Researcher: A phenylalanine sits between a glutamate and a leucine in one helix of our target, a bacterial antibiotic biosynthesis monooxygenase. The site around it is mostly helical, and the binder is a 63-residue miniprotein.

The target sequence is: MSKTALYVRLEAKPEKAKEVEEFLKNALPLVLAESETITWYALKFTDTAFGIFDSFSSEDGRNSHLKGKVADALFAVADDLLAEQPVIIPVDLLASKIGAESEVAGAQSVNTKKYGLRFIDGL

The starting binder is: SYEEKFLKKLLEMAKETNDPEMLKSIRFMAKLIKRIVKKKGKGVEIEIALAEETLKIVEKKLN

This is the structural model for those sequences.
Amino acid sequence: MSKTALYVRLEAKPEKAKEVEEFLKNALPLVLAESETITWYALKFTDTAFGIFDSFSSEDGRNSHLKGKVADALFAVADDLLAEQPVIIPVDLLASKIGAESEVAGAQSVNTKKYGLRFIDGL
Amino acid sequence: SYEEKFLKKLLEMAKETNDPEMLKSIRFMAKLIKRIVKKKGKGVEIEIALAEETLKIVEKKLN
Repeated sequence: MSKTALYVRLEAKPEKAKEVEEFLKNALPLVLAESETITWYALKFTDTAFGIFDSFSSEDGRNSHLKGKVADALFAVADDLLAEQPVIIPVDLLASKIGAESEVAGAQSVNTKKYGLRFIDGL
Repeated sequence: SYEEKFLKKLLEMAKETNDPEMLKSIRFMAKLIKRIVKKKGKGVEIEIALAEETLKIVEKKLN
């Protein structure tokens, strides 16, 4: 069962690159208030190239995020901070692994033994 | 505008939260948007007022 995601590319103006980085870091608390956003990653590729990858439980959640406060913030700052408009790419999430705390490390090779795993039955 | 939409949401969040990390992020965002809209010069009285009210609330809570 696929989940939906967004991949966003952000190219900063060279003299604004630090401010883009700070903008992305300061967006995290706002995102934490969004219950429909399941994962959110702010990415730095180079001194001026940044991105966001985020995933949602449904297309409705993705659409709500695109109308949410982080998106409003991004479009409000784009002309001042970015060398070009954001590139927003809707994606289907084909597979994923998300660590909850330490269970993800154990789940990966999963011989974790002691963590008592609670992937209980989703029965 | 996106600035007005975002500032309205920031103001609501500033009223609702007492989390210092959230408040610091709201402060950062409100200051950033205020600077951006001031560069536009005209027709931004609403955005400036929203940003200033948001900052007033945030600064009071962070003290």

How do they meet?

Modeller: The binder's first helix lies against target Lys69, Asp72 and Ala76. Its second crosses target Leu30 and that phenylalanine, Phe23, and reaches Asp80. These structures and binding effects may be plausible, but all are computed, not measured.

Researcher: What does Glu3Asn/Leu32Phe do to the binder?

Modeller: Glu3 rests against target Ala76, and Leu32 against target Val77. Predicted affinity falls sharply, and no reliable bound arrangement emerges. A rigid ring may fit poorly at position 32, though either mutation could be responsible.

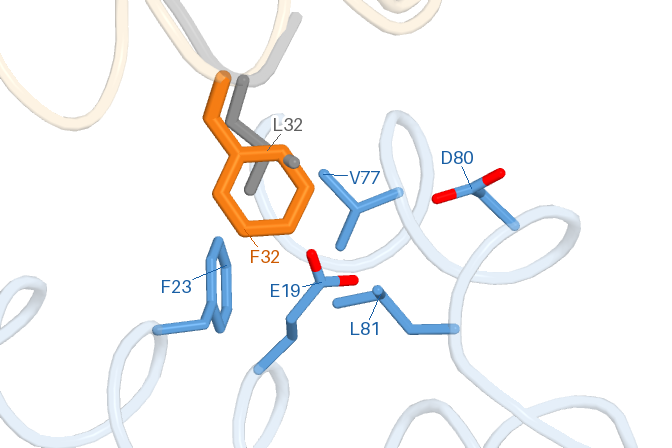
Leu32Phe near target Phe23, Val77 and Leu81, with the old side chain gray, the new one orange and target residues blue. Throughout, dashed lines are the polar contacts of just the one model drawn; the description keeps to bonds found in a majority of the models.

Researcher: And Phe6Asn/Lys24Tyr, again from the start?

Modeller: Phe6 nestles among target Leu30, Lys69, Asp72 and Ala73, while Lys24 only grazes target Asn26. The pair is computed to be strongly unfavorable. The complex is too uncertain to interpret, but trading a well-packed ring for a small polar amide is the likelier cause.

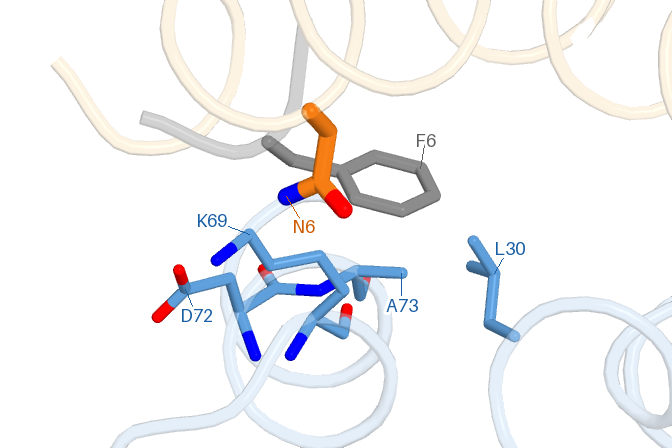
Phe6Asn beside target Leu30, Lys69, Asp72 and Ala73.

Researcher: How does Tyr2Gln/Met29Phe fare?

Modeller: Tyr2 covers target Phe75 and Ala76, and Met29 meets target Phe23, Asn26, Ala27 and Leu30. Predicted affinity rises, making this the running best. Phe29 keeps the methionine's partners and adds target Ala73, while Gln2 retains only Phe75. Binder Lys5 gains a salt bridge to target Asp72, although binder Glu3 and Lys9 lose some packing. The ring probably fills the space between the target helices better, but this mutant doesn't isolate it.

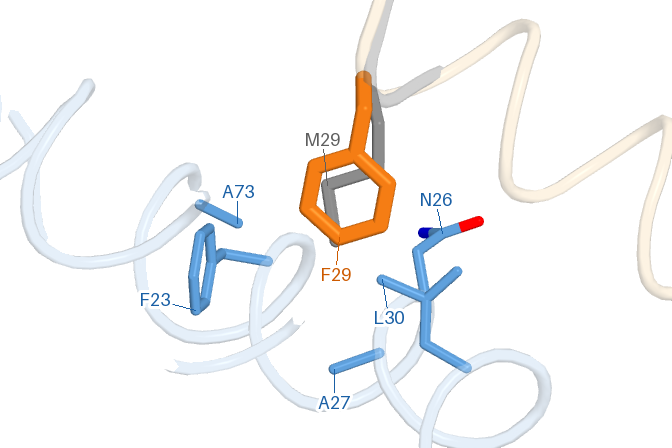
Met29Phe among target Phe23, Asn26, Ala27, Leu30 and Ala73.

Researcher: What about adding Glu3Ser?

Modeller: Glu3 now only brushes target Ala76. The mutation is computed to be favorable and is carried forward. Serine makes the same marginal contact, so the contacts don't explain the gain.

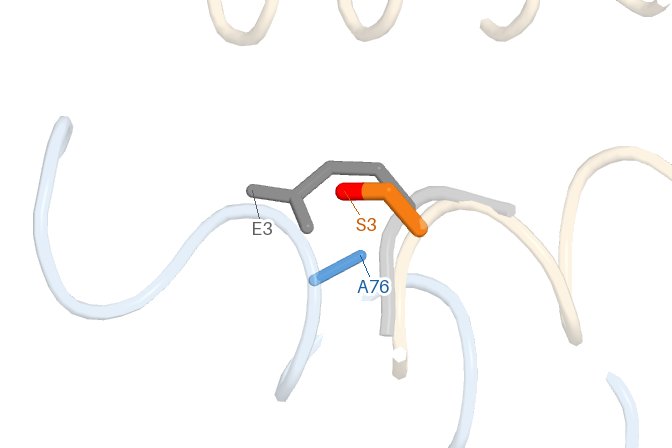
Glu3Ser next to target Ala76.

Researcher: And Lys39Tyr, on the second helix?

Modeller: Lys39 forms a salt bridge with target Asp80, close to the like charge of target Lys16. Predicted affinity falls. Tyrosine finds no lasting partner, suggesting that the bridge is worth more than any relief from repulsion.

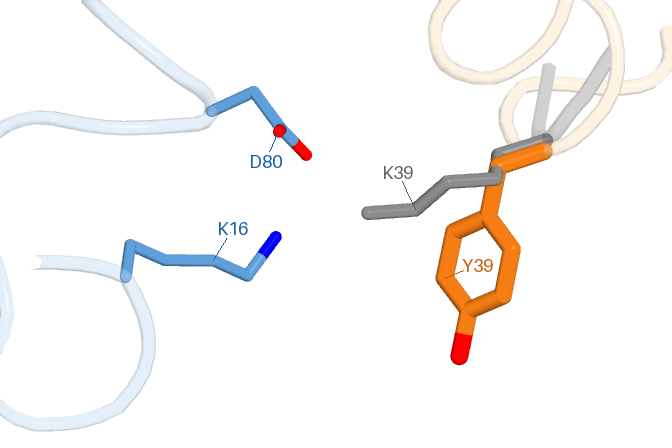
Lys39Tyr near target Lys16 and Asp80.

Researcher: What happens with Lys5His/Phe28His?

Modeller: Lys5 pairs with target Asp72, and Phe28 lies across target Glu22, Phe23 and Asn26. This mutant is computed to be unfavorable. His5 replaces the salt bridge with a hydrogen bond, and His28 loses Phe23. Either loss could matter.

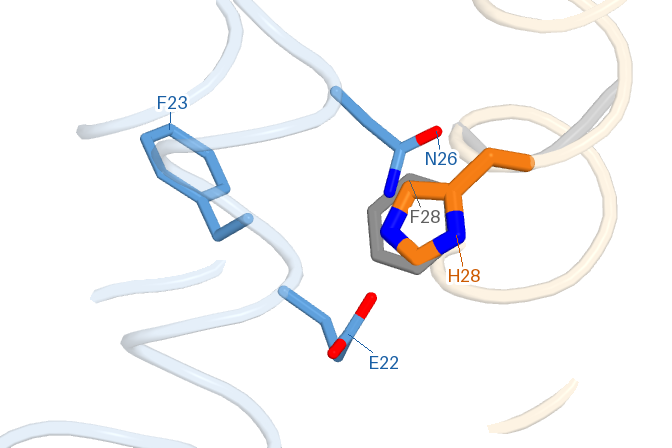
Phe28His beside target Glu22, Phe23 and Asn26.

Researcher: How about Glu21Lys/Leu32His?

Modeller: Glu21 hardly reaches target Pro29, and Leu32 contacts target Val77. Predicted affinity falls steeply. Lys21 stays peripheral, while His32 touches target Val77 and Leu81. Placing a polar ring against those hydrophobic residues may be costly despite the added contact, though the charge reversal could contribute.

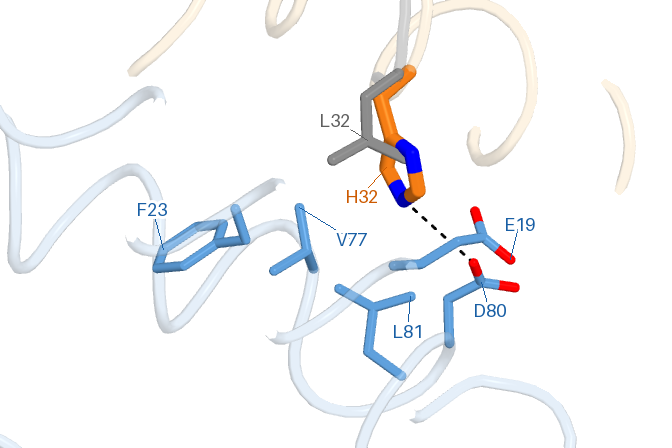
Leu32His near target Glu19, Val77 and Leu81.

Researcher: What does Phe6Met/Glu21Ile give?

Modeller: In the running best, Phe6 sits against target Lys69, Asp72 and Ala73, and Glu21 skims target Pro29. Predicted affinity is about unchanged, so neither mutation is kept. Met6 holds the same partners, and Ile21 settles onto Pro29. Flexible, nonpolar methionine seems a workable substitute, unless the isoleucine masks a loss.

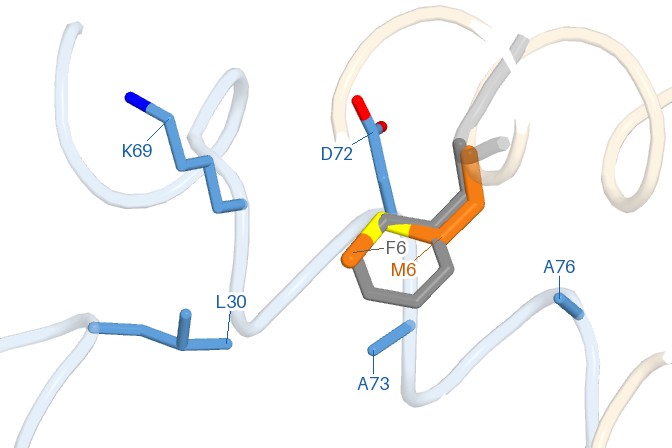
Phe6Met among target Lys69, Asp72 and Ala73.

Researcher: And Leu32Ile/Arg35Leu?

Modeller: Leu32 leans on target Val77, while Arg35 bridges to target Glu19 and Asp80, near Lys16. The combination is computed to be unfavorable. Ile32 shifts to target Glu19 and Leu81, Leu35 has no stable contact, and binder Lys5 loses its packing against target Asp72. The missing salt bridges are a plausible cause, as is isoleucine's different branching.

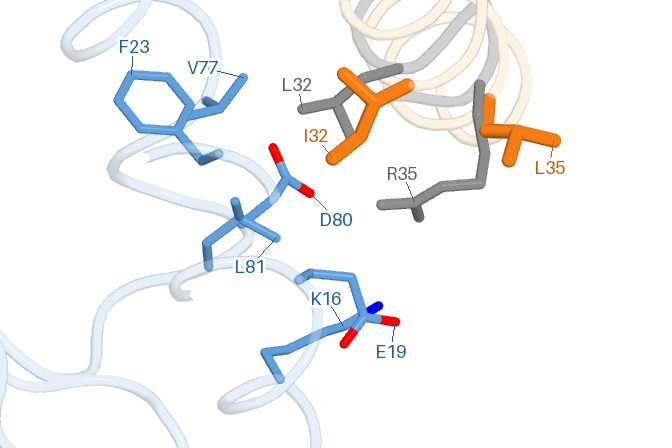
Leu32Ile/Arg35Leu with target Glu19, Val77, Asp80 and Leu81.

Researcher: What comes of Phe6Tyr/Met22Phe?

Modeller: Phe6 contacts target Lys69, Asp72 and Ala73, and Met22 covers target Pro29 and Leu30. Predicted affinity falls a long way, leaving no trustworthy placement of the binder. Both mutations add bulk, so crowding is possible at either position, and the tyrosine hydroxyl may also lack a partner.

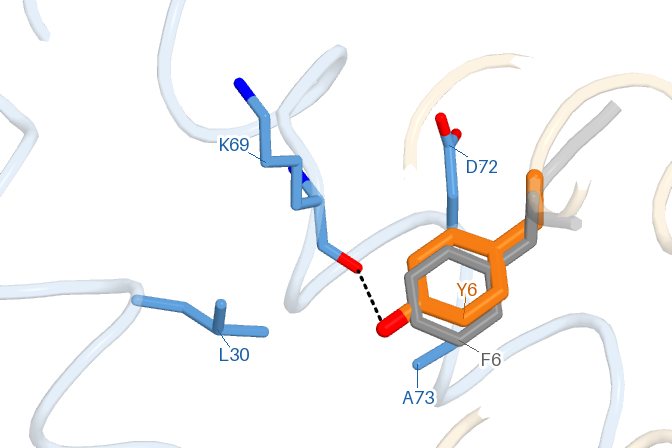
Phe6Tyr beside target Leu30, Lys69, Asp72 and Ala73.

Researcher: What about Ser25Ala?

Modeller: Ser25 hydrogen-bonds to the backbone of target Asn26 and touches target Pro29. The mutation is computed to be roughly neutral, and serine stays. Alanine keeps only the Pro29 contact. The hydrogen bond may just repay the cost of taking the hydroxyl out of water.

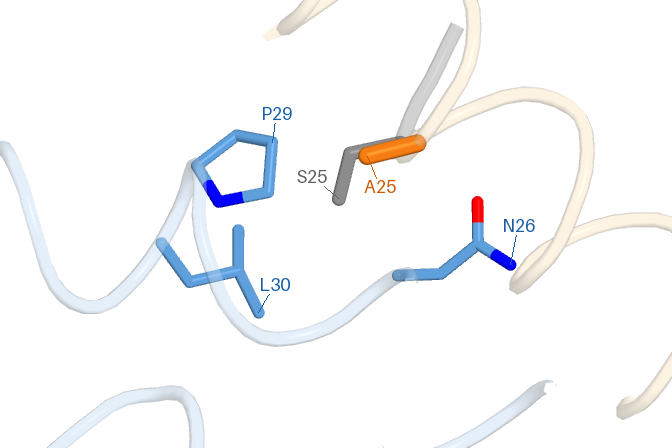
Ser25Ala near target Asn26, Pro29 and Leu30.

Researcher: And Phe28His by itself?

Modeller: Phe28 spans target Glu22, Phe23 and Asn26. With histidine there, predicted affinity falls. The smaller, more polar ring keeps Glu22 and Asn26 but again loses Phe23, which points to the value of packing the two phenylalanines together.

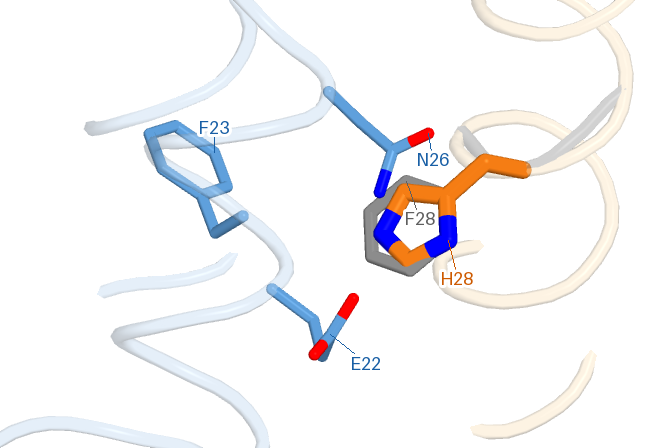
Phe28His with target Glu22, Phe23 and Asn26.

Researcher: How does Gln2Thr/Leu32Met compare?

Modeller: Gln2 touches target Phe75, and Leu32 target Val77. Predicted affinity holds about level, and the running best stands. Thr2 moves to target Ala76, while Met32 keeps Val77 and adds target Leu81. Binder Arg35 loses its bridge to target Asp80 but also escapes target Lys16. Methionine appears to be tolerated as another pliable hydrophobic chain, though gains and losses may cancel.

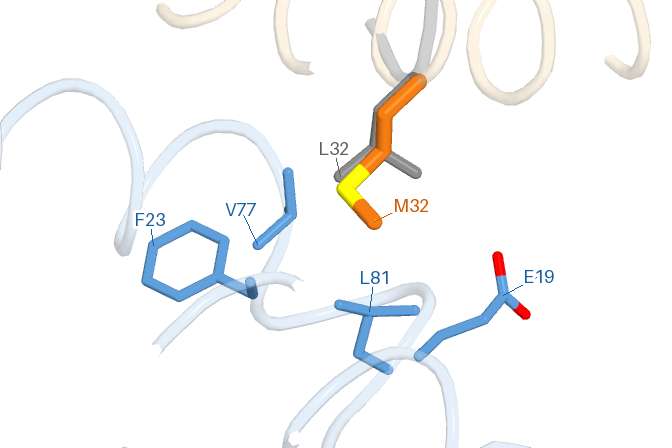
Leu32Met near target Phe23, Val77 and Leu81.

Researcher: What does Gln2Tyr/Lys5Arg do?

Modeller: Gln2 rests on target Phe75, and Lys5 pairs with target Asp72. This mutant is computed to be favorable and becomes the running best. The restored Tyr2 covers target Phe75 and Ala76, and Arg5 keeps the salt bridge. Binder Phe6 regains target Leu30, and binder Lys9 regains target Lys69. The first helix seems better seated, but neither mutation can take sole credit.

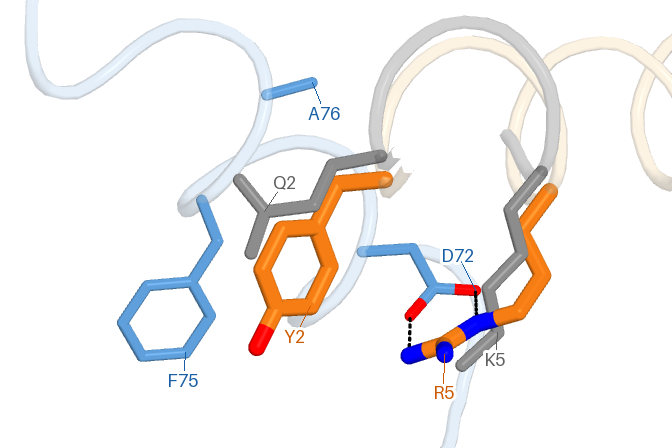
Gln2Tyr/Lys5Arg beside target Asp72, Phe75 and Ala76.

Researcher: And Ser25Glu/Leu32Gln on that background?

Modeller: Ser25 meets target Pro29 and the Asn26 backbone, and Leu32 meets target Val77. Predicted affinity falls sharply. Glu25 lies against Asn26 and Pro29 without the hydrogen bond, Gln32 leaves Val77 to hydrogen-bond with target Glu19, and binder Met22 loses target Leu30. The new polar bond probably cannot replace the hydrophobic packing, and glutamate may be too large for its spot.

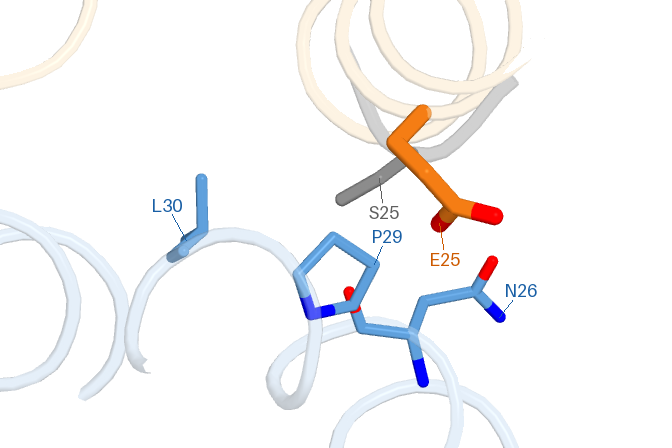
Ser25Glu near target Asn26, Pro29 and Leu30.

Researcher: What about Phe6Trp?

Modeller: Phe6 lies among target Leu30, Lys69, Asp72 and Ala73. The mutation is computed to be highly unfavorable. Tryptophan reaches target Phe23 but gives up Leu30 and Lys69. Despite some new packing elsewhere, binder Lys9 loses target Lys69 and its hydrogen bond to the Lys67 backbone, and binder Leu32 loses target Val77. The larger ring appears to push the interface out of register.

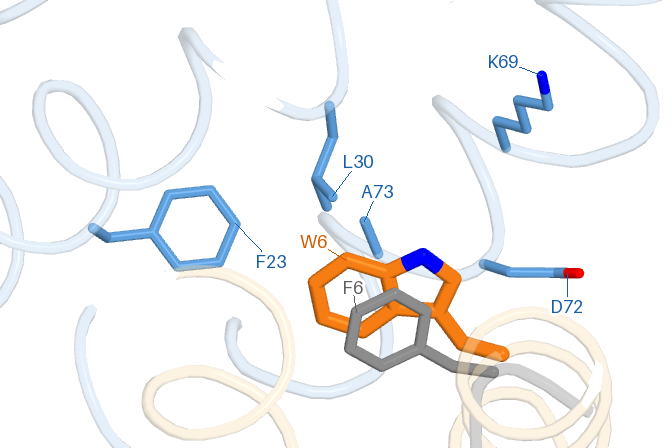
Phe6Trp among target Phe23, Leu30, Lys69, Asp72 and Ala73.

Researcher: How does Ser25Ala/Arg27Lys fare?

Modeller: Ser25 contacts target Asn26 and Pro29, whereas Arg27 has no persistent target partner. Predicted affinity scarcely moves, and the pair is not kept. Ala25 retains Pro29 and Lys27 remains unengaged, again suggesting that the serine's hydrogen bond is dispensable.

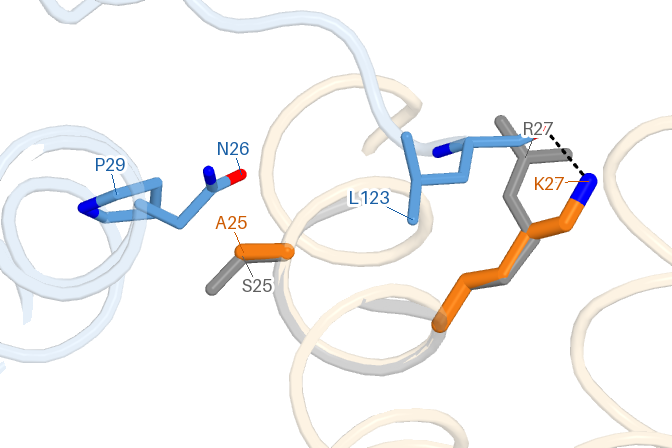
Ser25Ala/Arg27Lys, with the old binder laid onto the new pose, near target Asn26, Pro29 and Leu123.

Researcher: And Phe6Val/Phe29Met?

Modeller: Both rings touch target Leu30 and Ala73. Phe6 also meets target Lys69 and Asp72, and Phe29 target Phe23, Asn26 and Ala27. Predicted affinity falls. Val6 keeps only Asp72 and Ala73, and Met29 only Phe23 and Asn26. Among other shifts, binder Lys9 loses its polar links to target Lys67 and Asp72. Together, the smaller side chains probably underfill the centre.

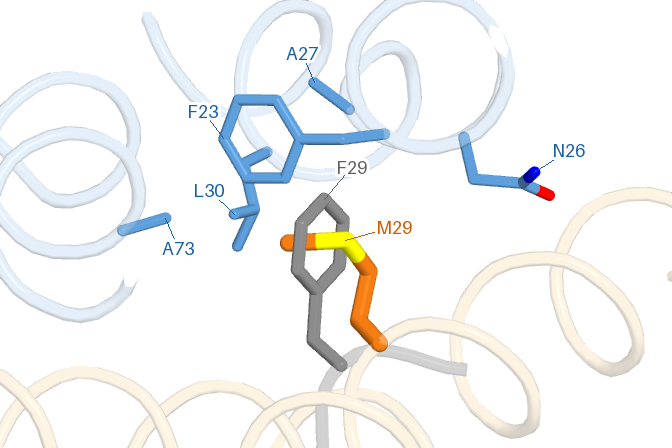
Phe29Met among target Phe23, Asn26, Ala27, Leu30 and Ala73.

Researcher: What happens with Arg5Lys/Phe28Gln?

Modeller: Arg5 pairs with target Asp72, and Phe28 covers target Glu22, Phe23 and Asn26. The mutant is computed to be strongly unfavorable. Lys5 preserves the salt bridge, but Gln28 holds only Asn26, so the missing ring is the likelier cause.

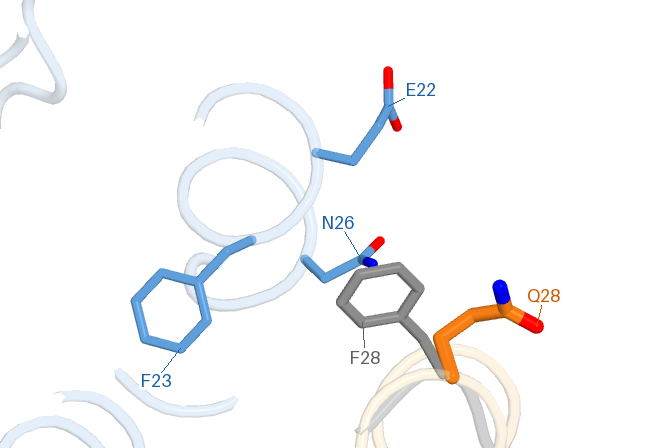
Phe28Gln beside target Glu22, Phe23 and Asn26.

Researcher: Which design is best overall?

Modeller: It is the start with Glu3Ser/Lys5Arg/Met29Phe, position 2 having returned to tyrosine. Its predicted affinity is far above the start's, and its interface is modelled with confidence.

Its sequence is: SYSERFLKKLLEMAKETNDPEMLKSIRFFAKLIKRIVKKKGKGVEIEIALAEETLKIVEKKLN

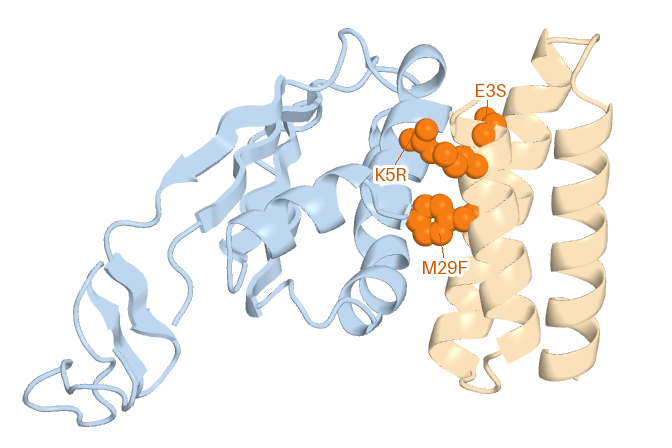
The whole final complex, with the target pale blue, the binder pale orange and the Glu3Ser/Lys5Arg/Met29Phe side chains as orange spheres.

Researcher: So what does this target want from a binder?

Modeller: The predictions favor a hydrophobic centre, with binder Phe6 and Phe29 against target Leu30 and Ala73, and binder Phe28 against target Phe23. Binder position 32 suits leucine beside target Val77. Methionine appears tolerable at 6 and 32, although that evidence comes from paired mutations.

Around the centre, they favor positive charges facing the target's acids: binder Arg5 and Lys9 at Asp72, Arg35 at Glu19, and Lys39 at Asp80. The preferred binder also has tyrosine at 2, serine at 3, and a small residue at 25, where serine and alanine fare alike.

They argue against tryptophan at binder position 6, histidine at 28 and tyrosine at 39. Less directly, they discourage polar side chains at 6, 28 and 32, rings at 32, and glutamate at 25.